# Fitting an antibody Fv to ribosomal protein uL14

This site on the large ribosomal subunit protein uL14 of Rickettsia bellii mixes hydrophobic side chains with charges of both signs, spread over strands and loops. A binder has to cover the nonpolar surface while compensating any charged group it takes out of water.

Target sequence: MIQMQSILEVADNSGAKKVMCIKVLGGSHHMVAKLGDVIVVSIKEAIPGGKVKKGDVYKGVIVRTKTGVVRADGSTIKFDKNALVLLNKQDEPIGTRVFGPVTRELRAKKYVRIMSLAEEVL

Starting Fv: VH: QVQLVQSGAEVKKPGASVKVSCKASGYTFTKHNIHWVRQAPGQGLEWIGYITPSTGTTYYNQKFKNRVTMTRDTSTSTAYMELSRLRSEDTAVYYCAREGPYPSLRGSGFDIWGQGTTLTVSS VL: DIQMTQSPSSLSASVGDRVTITCKASQSLKLGRYYNLNWYQQKPGKAPKLLIYAASSLQSGVPSRFSGSGSGTDFTLTISPVQAEDFATYYCQQDGIDSSTFGAGTKLELK

Modelled complex:
Amino acid sequence: MIQMQSILEVADNSGAKKVMCIKVLGGSHHMVAKLGDVIVVSIKEAIPGGKVKKGDVYKGVIVRTKTGVVRADGSTIKFDKNALVLLNKQDEPIGTRVFGPVTRELRAKKYVRIMSLAEEVL
Amino acid sequence: QVQLVQSGAEVKKPGASVKVSCKASGYTFTKHNIHWVRQAPGQGLEWIGYITPSTGTTYYNQKFKNRVTMTRDTSTSTAYMELSRLRSEDTAVYYCAREGPYPSLRGSGFDIWGQGTTLTVSS
Amino acid sequence: DIQMTQSPSSLSASVGDRVTITCKASQSLKLGRYYNLNWYQQKPGKAPKLLIYAASSLQSGVPSRFSGSGSGTDFTLTISPVQAEDFATYYCQQDGIDSSTFGAGTKLELK
């Protein structure tokens, strides 16, 4: 589960590499975020000269989690690392490509555009 | 020129609904969030909520969340706010306002405002 | 919810004076390295006009006699020197990304 101070990898070509959760969105008492949730992050690592800079703050949608997602047959899809895709203020992806797999559960969370940019949908 | 133009004044009875329009021009509508703010006569500014035009995602002030609906039509570059179950204390000027252009969450304030729409709710 | 307390509620000044208006939040407005606190000017019958964003950044086209400062919970708008066109009501606003609050306003009047 993702919460304040959780570190995530960035799964897009925005230039950010690692981010830290500084706020969970979606209601006044939300403390924990799951796959498909939008969080507020600060950039902890970024490539020099990229679209984003260390210390900047963005939205991001969680696309992979270590805890994973449980499917209707009881199976669980888990990942080695927590990852997100950076979003601007308008909920648009900052990058143009999504690296690594995402899950079909993002469709239920209305992130079809993220799925269209991904190389794999599990 | 960048501008937001709102629909005209409304007079409503208690219990009715009102839908205010806010037409944007002079910029790319989906690149800026649209906020709604009201001001009762002689009173301060009160934030109602906002919509992200690209996705239609909304965030509402808890005070209004069961009575307000914000929508938009990207083909006409128009944002809408509907307020239901009107009461006399809803009498105010309602503004739409554009959030500034930064892609990050560094605050940018509301750089362009509509002219305001006067709503009068009376028996 | 974050409460925004502005003070004073009104004040009188002469052209040429230095005026300070304060805004206090019920909790820190820090968002990463930013403070998302804005200042607006409003004249009667007009929509508000943005002056200062992100606590201290001057909006394009706003005279440099306006300045913003502060951090954490305490923020200040300074007007120096006050000009005839500055007599108006001033509002602070916090932006919490999924919520926002305005202060009650400060009316600046000619002495």

Binder residues carry HC (heavy chain) or LC (light chain), and unlabelled residues belong to the target. Numbering is sequential along each chain. All structures and binding changes here are computed predictions, not measurements.

At the start, HC Leu105 in CDR-H3 lies against Val40, Val57, Tyr58, Lys59 and Lys89, while HC Glu99 forms a salt bridge with Lys89. CDR-H1 and CDR-H2 meet the loop from Lys89 to Glu92, CDR-L1 meets Asp56 and Val57, and CDR-L3 meets Lys23 and Leu25. A script makes each mutant from the best design so far, called the working design.

## 1. LC D98T

LC Asp98 in CDR-L3 forms a salt bridge with Lys23 and rests against Leu25. The mutant is predicted to bind about as strongly as the working design, which stays unchanged. Threonine only grazes both residues, suggesting that the salt bridge adds little net stability.

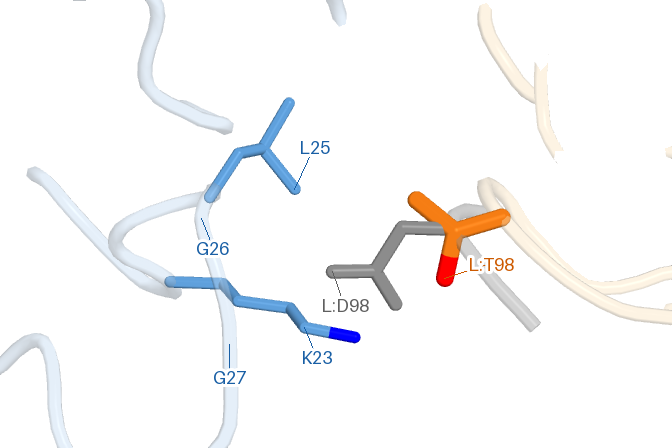
LC D98T is shown with the old side chain gray, the new one orange, and target Lys23, Leu25, Gly26 and Gly27 blue. Only one of the repeated predictions is pictured each time, with dashes for its possible hydrogen bonds; some don't hold up in repeat predictions, and the text doesn't count them.

## 2. HC T52I, HC S54Y and LC D98E

In CDR-H2, HC Thr52 skims Lys89, Gln90 and Asp91, while HC Ser54 hydrogen-bonds to the Gln90 backbone and contacts Glu92. LC Asp98 pairs with Lys23. Together the mutations seem to enhance predicted affinity, and all are carried forward.

HC Ile52 now packs against Gln90 and Asp91, and HC Tyr54 against Asp91 and Glu92. LC Glu98 trades the salt bridge for a hydrogen bond to the Gly26 backbone. Fuller coverage of the target loop may help, but no mutation is isolated.

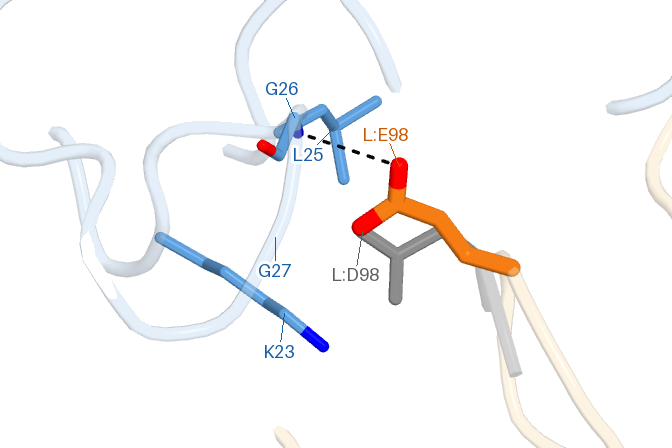
LC D98E is shown with target Lys23, Leu25, Gly26 and Gly27.

## 3. HC E99L, HC Y102A and LC I97V

In CDR-H3, HC Glu99 pairs with Lys89, which HC Tyr102 only brushes. LC Ile97 in CDR-L3 covers Leu25 and Val40. With these mutations, the modelled association deteriorates sharply, and the mutant is dropped.

No reliable bound structure emerges. Leucine cannot balance the charge on Lys89, a plausible cause, although the other mutations may contribute.

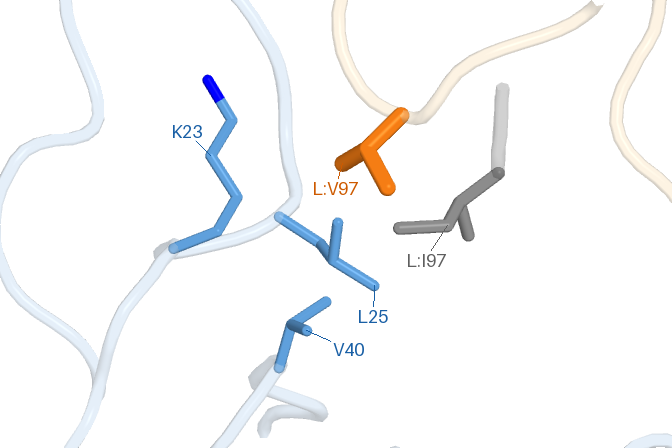
LC I97V is shown with target Lys23, Leu25 and Val40.

## 4. HC Y54R, HC Y102Q and LC I97Y

HC Tyr54 lies over Asp91 and Glu92, HC Tyr102 grazes Lys89, and LC Ile97 contacts Leu25 and Val40. Predicted affinity after these mutations is reduced, so the working design stands.

HC Arg54 gains a salt bridge with Glu92 but approaches the like charge of Arg113. HC Gln102 packs against Lys89, and LC Tyr97 extends to Lys23. HC Pro103 and HC Ser108 lose hydrogen bonds with Lys89. Repulsion or crowding may outweigh the added contacts.

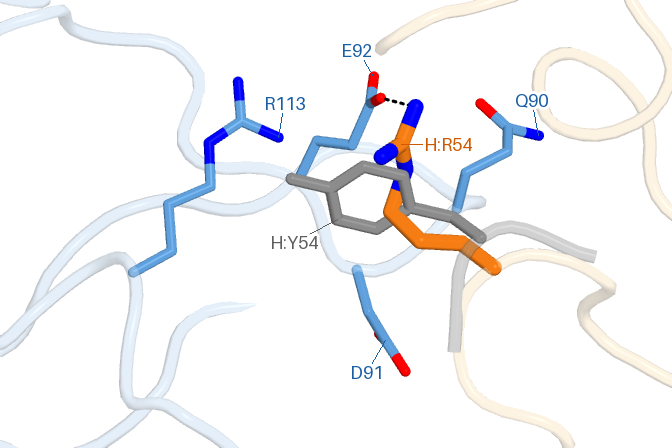
HC Y54R is shown with target Gln90, Asp91, Glu92 and Arg113.

## 5. HC N33E, HC T57Y and LC R33K

HC Asn33 in CDR-H1 hydrogen-bonds to the Lys89 backbone, HC Thr57 in CDR-H2 skims Asp91 and Lys110, and LC Arg33 in CDR-L1 pairs with Asp56. Swapping in the new residues is expected to leave a far weaker binder, and none is kept.

The complex is too uncertain to assign contacts. Glutamate lacks asparagine's hydrogen-bond donor, tyrosine adds bulk, and lysine changes salt-bridge geometry. Any of these could be responsible.

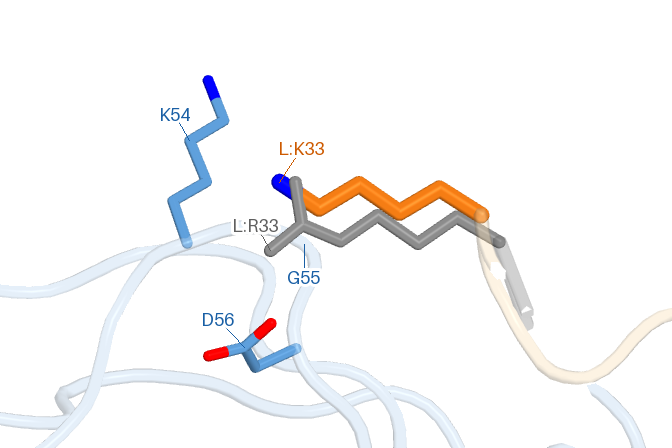
LC R33K is shown with target Lys54, Gly55 and Asp56.

## 6. HC K31T

HC Lys31 in CDR-H1 packs against Glu92 and forms a salt bridge with it. Compared with the working design, the mutant's computed binding is about equivalent, and it is not adopted. Threonine loses Glu92 and scarcely reaches Gln90. Water may satisfy these charges nearly as well as they satisfy each other.

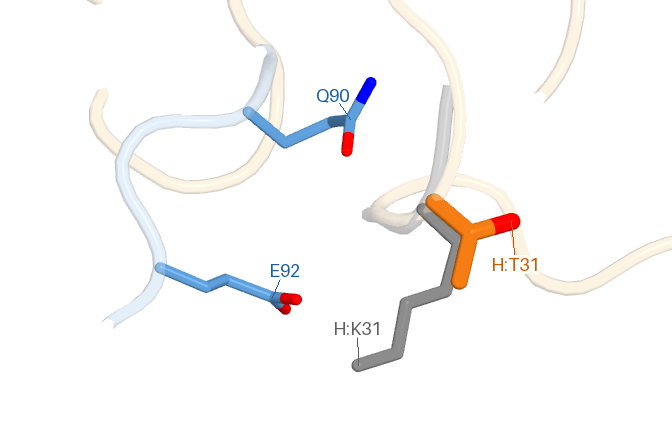
HC K31T is shown with target Gln90 and Glu92.

## 7. LC I97P

LC Ile97 sits against Leu25 and Val40. This mutant is predicted to bind about as strongly as the working design, so isoleucine stays. Proline contacts Lys23 and Leu25, and LC Leu31 picks up Ile22. A compact nonpolar ring seems able to provide comparable coverage.

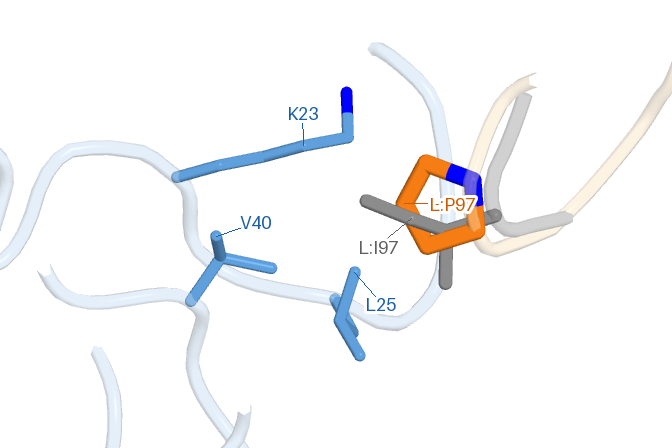
LC I97P is shown with target Lys23, Leu25 and Val40.

## 8. HC S104Q

HC Ser104 in CDR-H3 rests on Tyr58. The mutation seems to leave predicted affinity intact and is not carried forward. Glutamine contacts the same tyrosine, so its extra length apparently finds nothing more to hold.

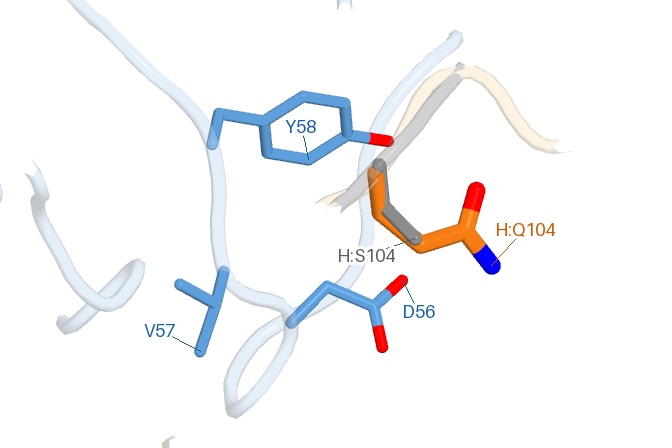
HC S104Q is shown with target Asp56, Val57 and Tyr58.

## 9. LC G32L

LC Gly32 in CDR-L1 makes only glancing contact with Ile22 and Val57. With leucine, the modelled association seems to hold, and the working design is unchanged.

The new side chain packs against Val57, while HC Arg106 and HC Ser108 lose hydrogen bonds to Lys89 and other heavy-chain contacts form with Gln90 and Asp91. These shifts may cancel out.

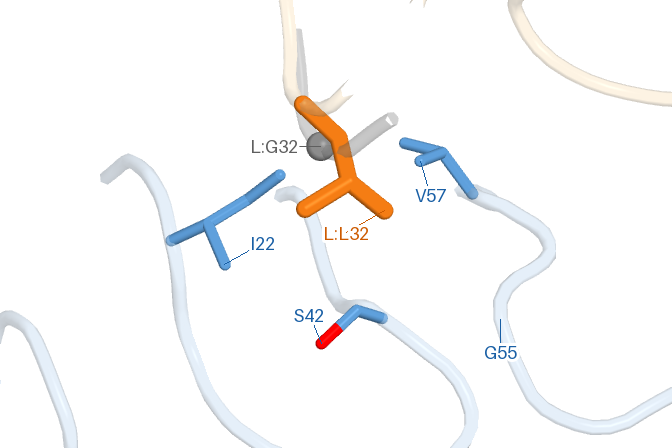
LC G32L is shown with target Ile22, Ser42, Gly55 and Val57.

## 10. HC Y54S and LC E98D

HC Tyr54 covers Asp91 and Glu92, while LC Glu98 touches Leu25 and the Gly26 backbone. Predicted affinity after both revert to their starting residues is essentially unchanged, and the reversions are not kept.

Serine recovers its hydrogen bond to Gln90, and aspartate its salt bridge with Lys23. Of the mutations in mutant 2, only HC T52I remains, suggesting that it can sustain that gain.

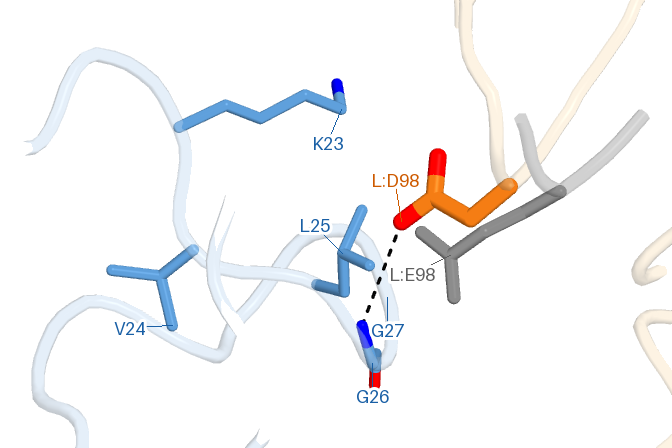
LC E98D is shown with target Lys23 through Gly27.

## 11. HC I52T and HC Y54F

HC Ile52 contacts Gln90 and Asp91, beside HC Tyr54 on Asp91 and Glu92. Swapping in threonine and phenylalanine is expected to leave an about equally good binder, so the working design stays.

Threonine makes little contact, but phenylalanine spans Asp91, Glu92 and Arg113. Taken with mutant 10, this suggests that substantial packing from either CDR-H2 position may suffice.

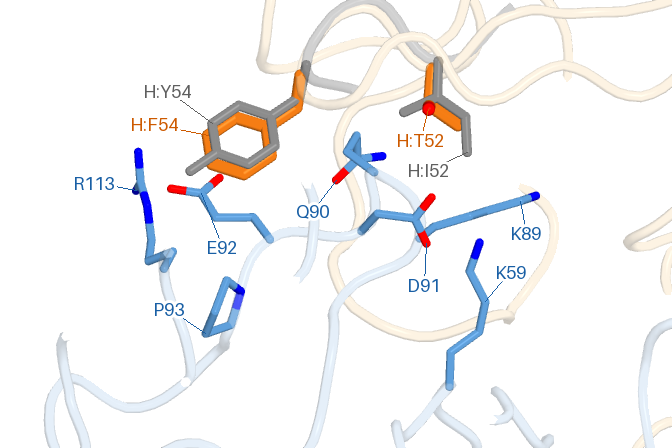
HC Y54F and HC I52T are shown with target Lys59, Lys89 through Pro93, and Arg113.

## 12. HC P103E

HC Pro103 in CDR-H3 shares a backbone hydrogen bond with Lys89. Against the working design, computed binding is judged about equivalent, and proline is retained.

Glutamate packs against Asn88 and Ile94, but the backbone bond disappears, as do the bonds from HC Arg106 and HC Ser108 to Lys89. The new packing may merely offset those losses.

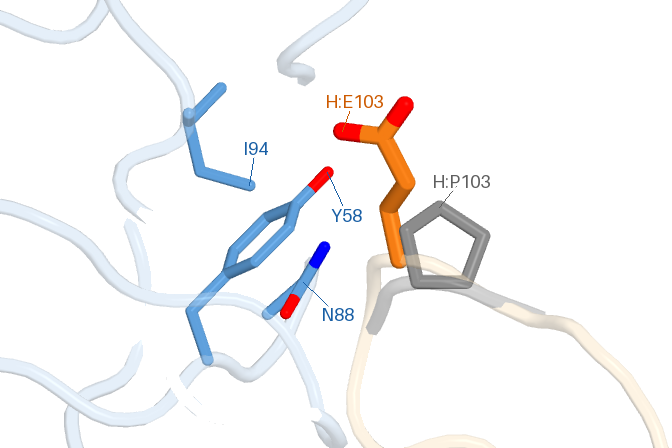
HC P103E is shown with target Tyr58, Asn88 and Ile94.

## 13. HC Y102S

HC Tyr102 has only marginal contact with Lys89. The mutant is predicted to bind more strongly than the working design and replaces it.

Serine only brushes Lys89 and Gln90, so the contacts do not explain the gain. A smaller side chain may let CDR-H3 settle more easily. Alanine here accompanies a large loss in mutant 3, but two other mutations confound that comparison.

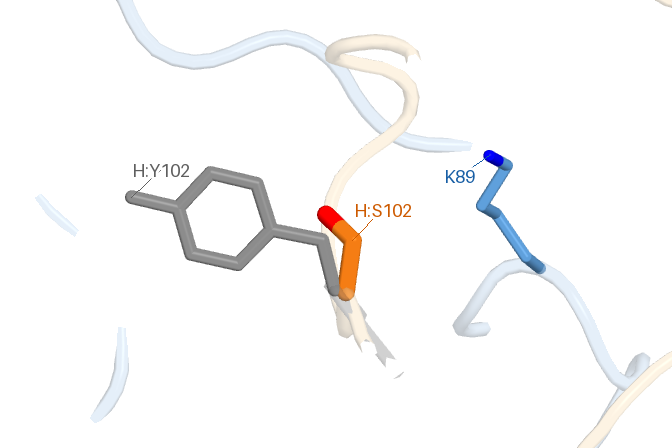
HC Y102S is shown with target Lys89.

## 14. HC Y54N, HC S102G and LC E98T

HC Tyr54 covers Asp91 and Glu92 and now hydrogen-bonds to Arg113. HC Ser102 skims Lys89 and Gln90, while LC Glu98 contacts Leu25 and the backbones of Gly26 and Gly27. The mutations seem to leave predicted affinity intact and are not adopted.

Asparagine hydrogen-bonds to the Gln90 backbone and touches Glu92, while glycine and threonine make little contact. This fits a preference for small residues at HC position 102 and some tolerance at the other two.

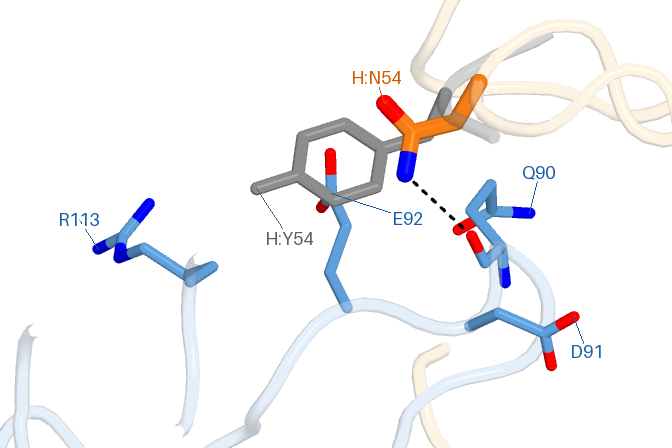
HC Y54N is shown with target Gln90, Asp91, Glu92 and Arg113.

## 15. HC P103E and LC D95E

HC Pro103 holds its backbone bond with Lys89, and LC Asp95 in CDR-L3 has no persistent target contact. With both mutations, the modelled association seems to improve slightly, and both are kept.

HC Glu103 preserves the backbone bond and packs against Asn88. LC Glu95, one methylene longer than aspartate, reaches Lys89 to form a salt bridge. That bridge is a plausible source of the gain, since HC P103E alone is neutral in mutant 12, but the background differs and LC D95E is not tested alone.

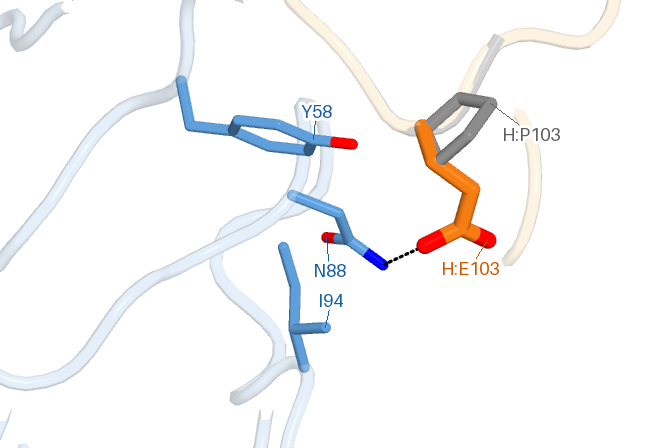
HC P103E is shown with target Tyr58, Asn88 and Ile94.

## What the predictions favor

Mutant 15 is the best design overall and is predicted to bind far better than the start. It carries HC T52I, S54Y, Y102S and P103E, with LC D95E and D98E.

Final Fv: VH: QVQLVQSGAEVKKPGASVKVSCKASGYTFTKHNIHWVRQAPGQGLEWIGYIIPYTGTTYYNQKFKNRVTMTRDTSTSTAYMELSRLRSEDTAVYYCAREGPSESLRGSGFDIWGQGTTLTVSS VL: DIQMTQSPSSLSASVGDRVTITCKASQSLKLGRYYNLNWYQQKPGKAPKLLIYAASSLQSGVPSRFSGSGSGTDFTLTISPVQAEDFATYYCQQEGIESSTFGAGTKLELK

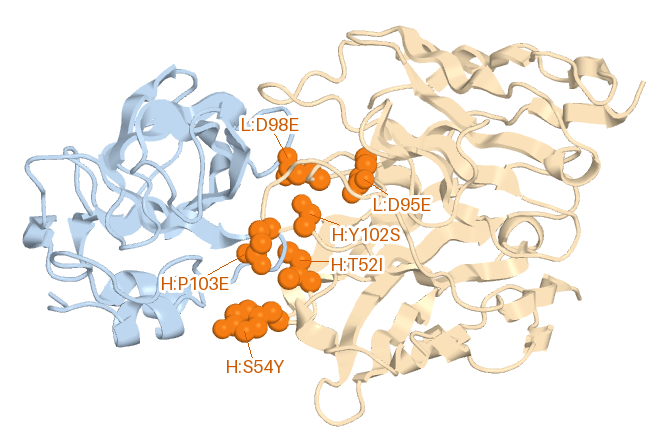
The final complex is shown with the target pale blue, the binder pale orange, and side chains that differ from the start as orange spheres.

The modelled interface centers on Lys89 and the strand around Val57. The predictions favor acidic partners for Lys89 at HC position 99 and probably LC position 95, with HC Asn33 hydrogen-bonding to its backbone. HC Leu105, never varied, supplies the central hydrophobic packing. LC Arg33 and LC Tyr34 engage Asp56, and a compact nonpolar residue at LC position 97 covers Leu25.

They also favor a small residue at HC position 102, where serine gives the only gain from a single mutation, and either isoleucine at HC position 52 or an aromatic ring at HC position 54. The salt bridges to Lys23 and Glu92 each appear dispensable.

The changes to avoid are less certain, because every predicted loss comes from combined mutations. The main suspects are removing the charge of HC Glu99, making HC Asn33 acidic, placing a positive side chain near Arg113, and adding aromatic bulk at HC position 57 or LC position 97.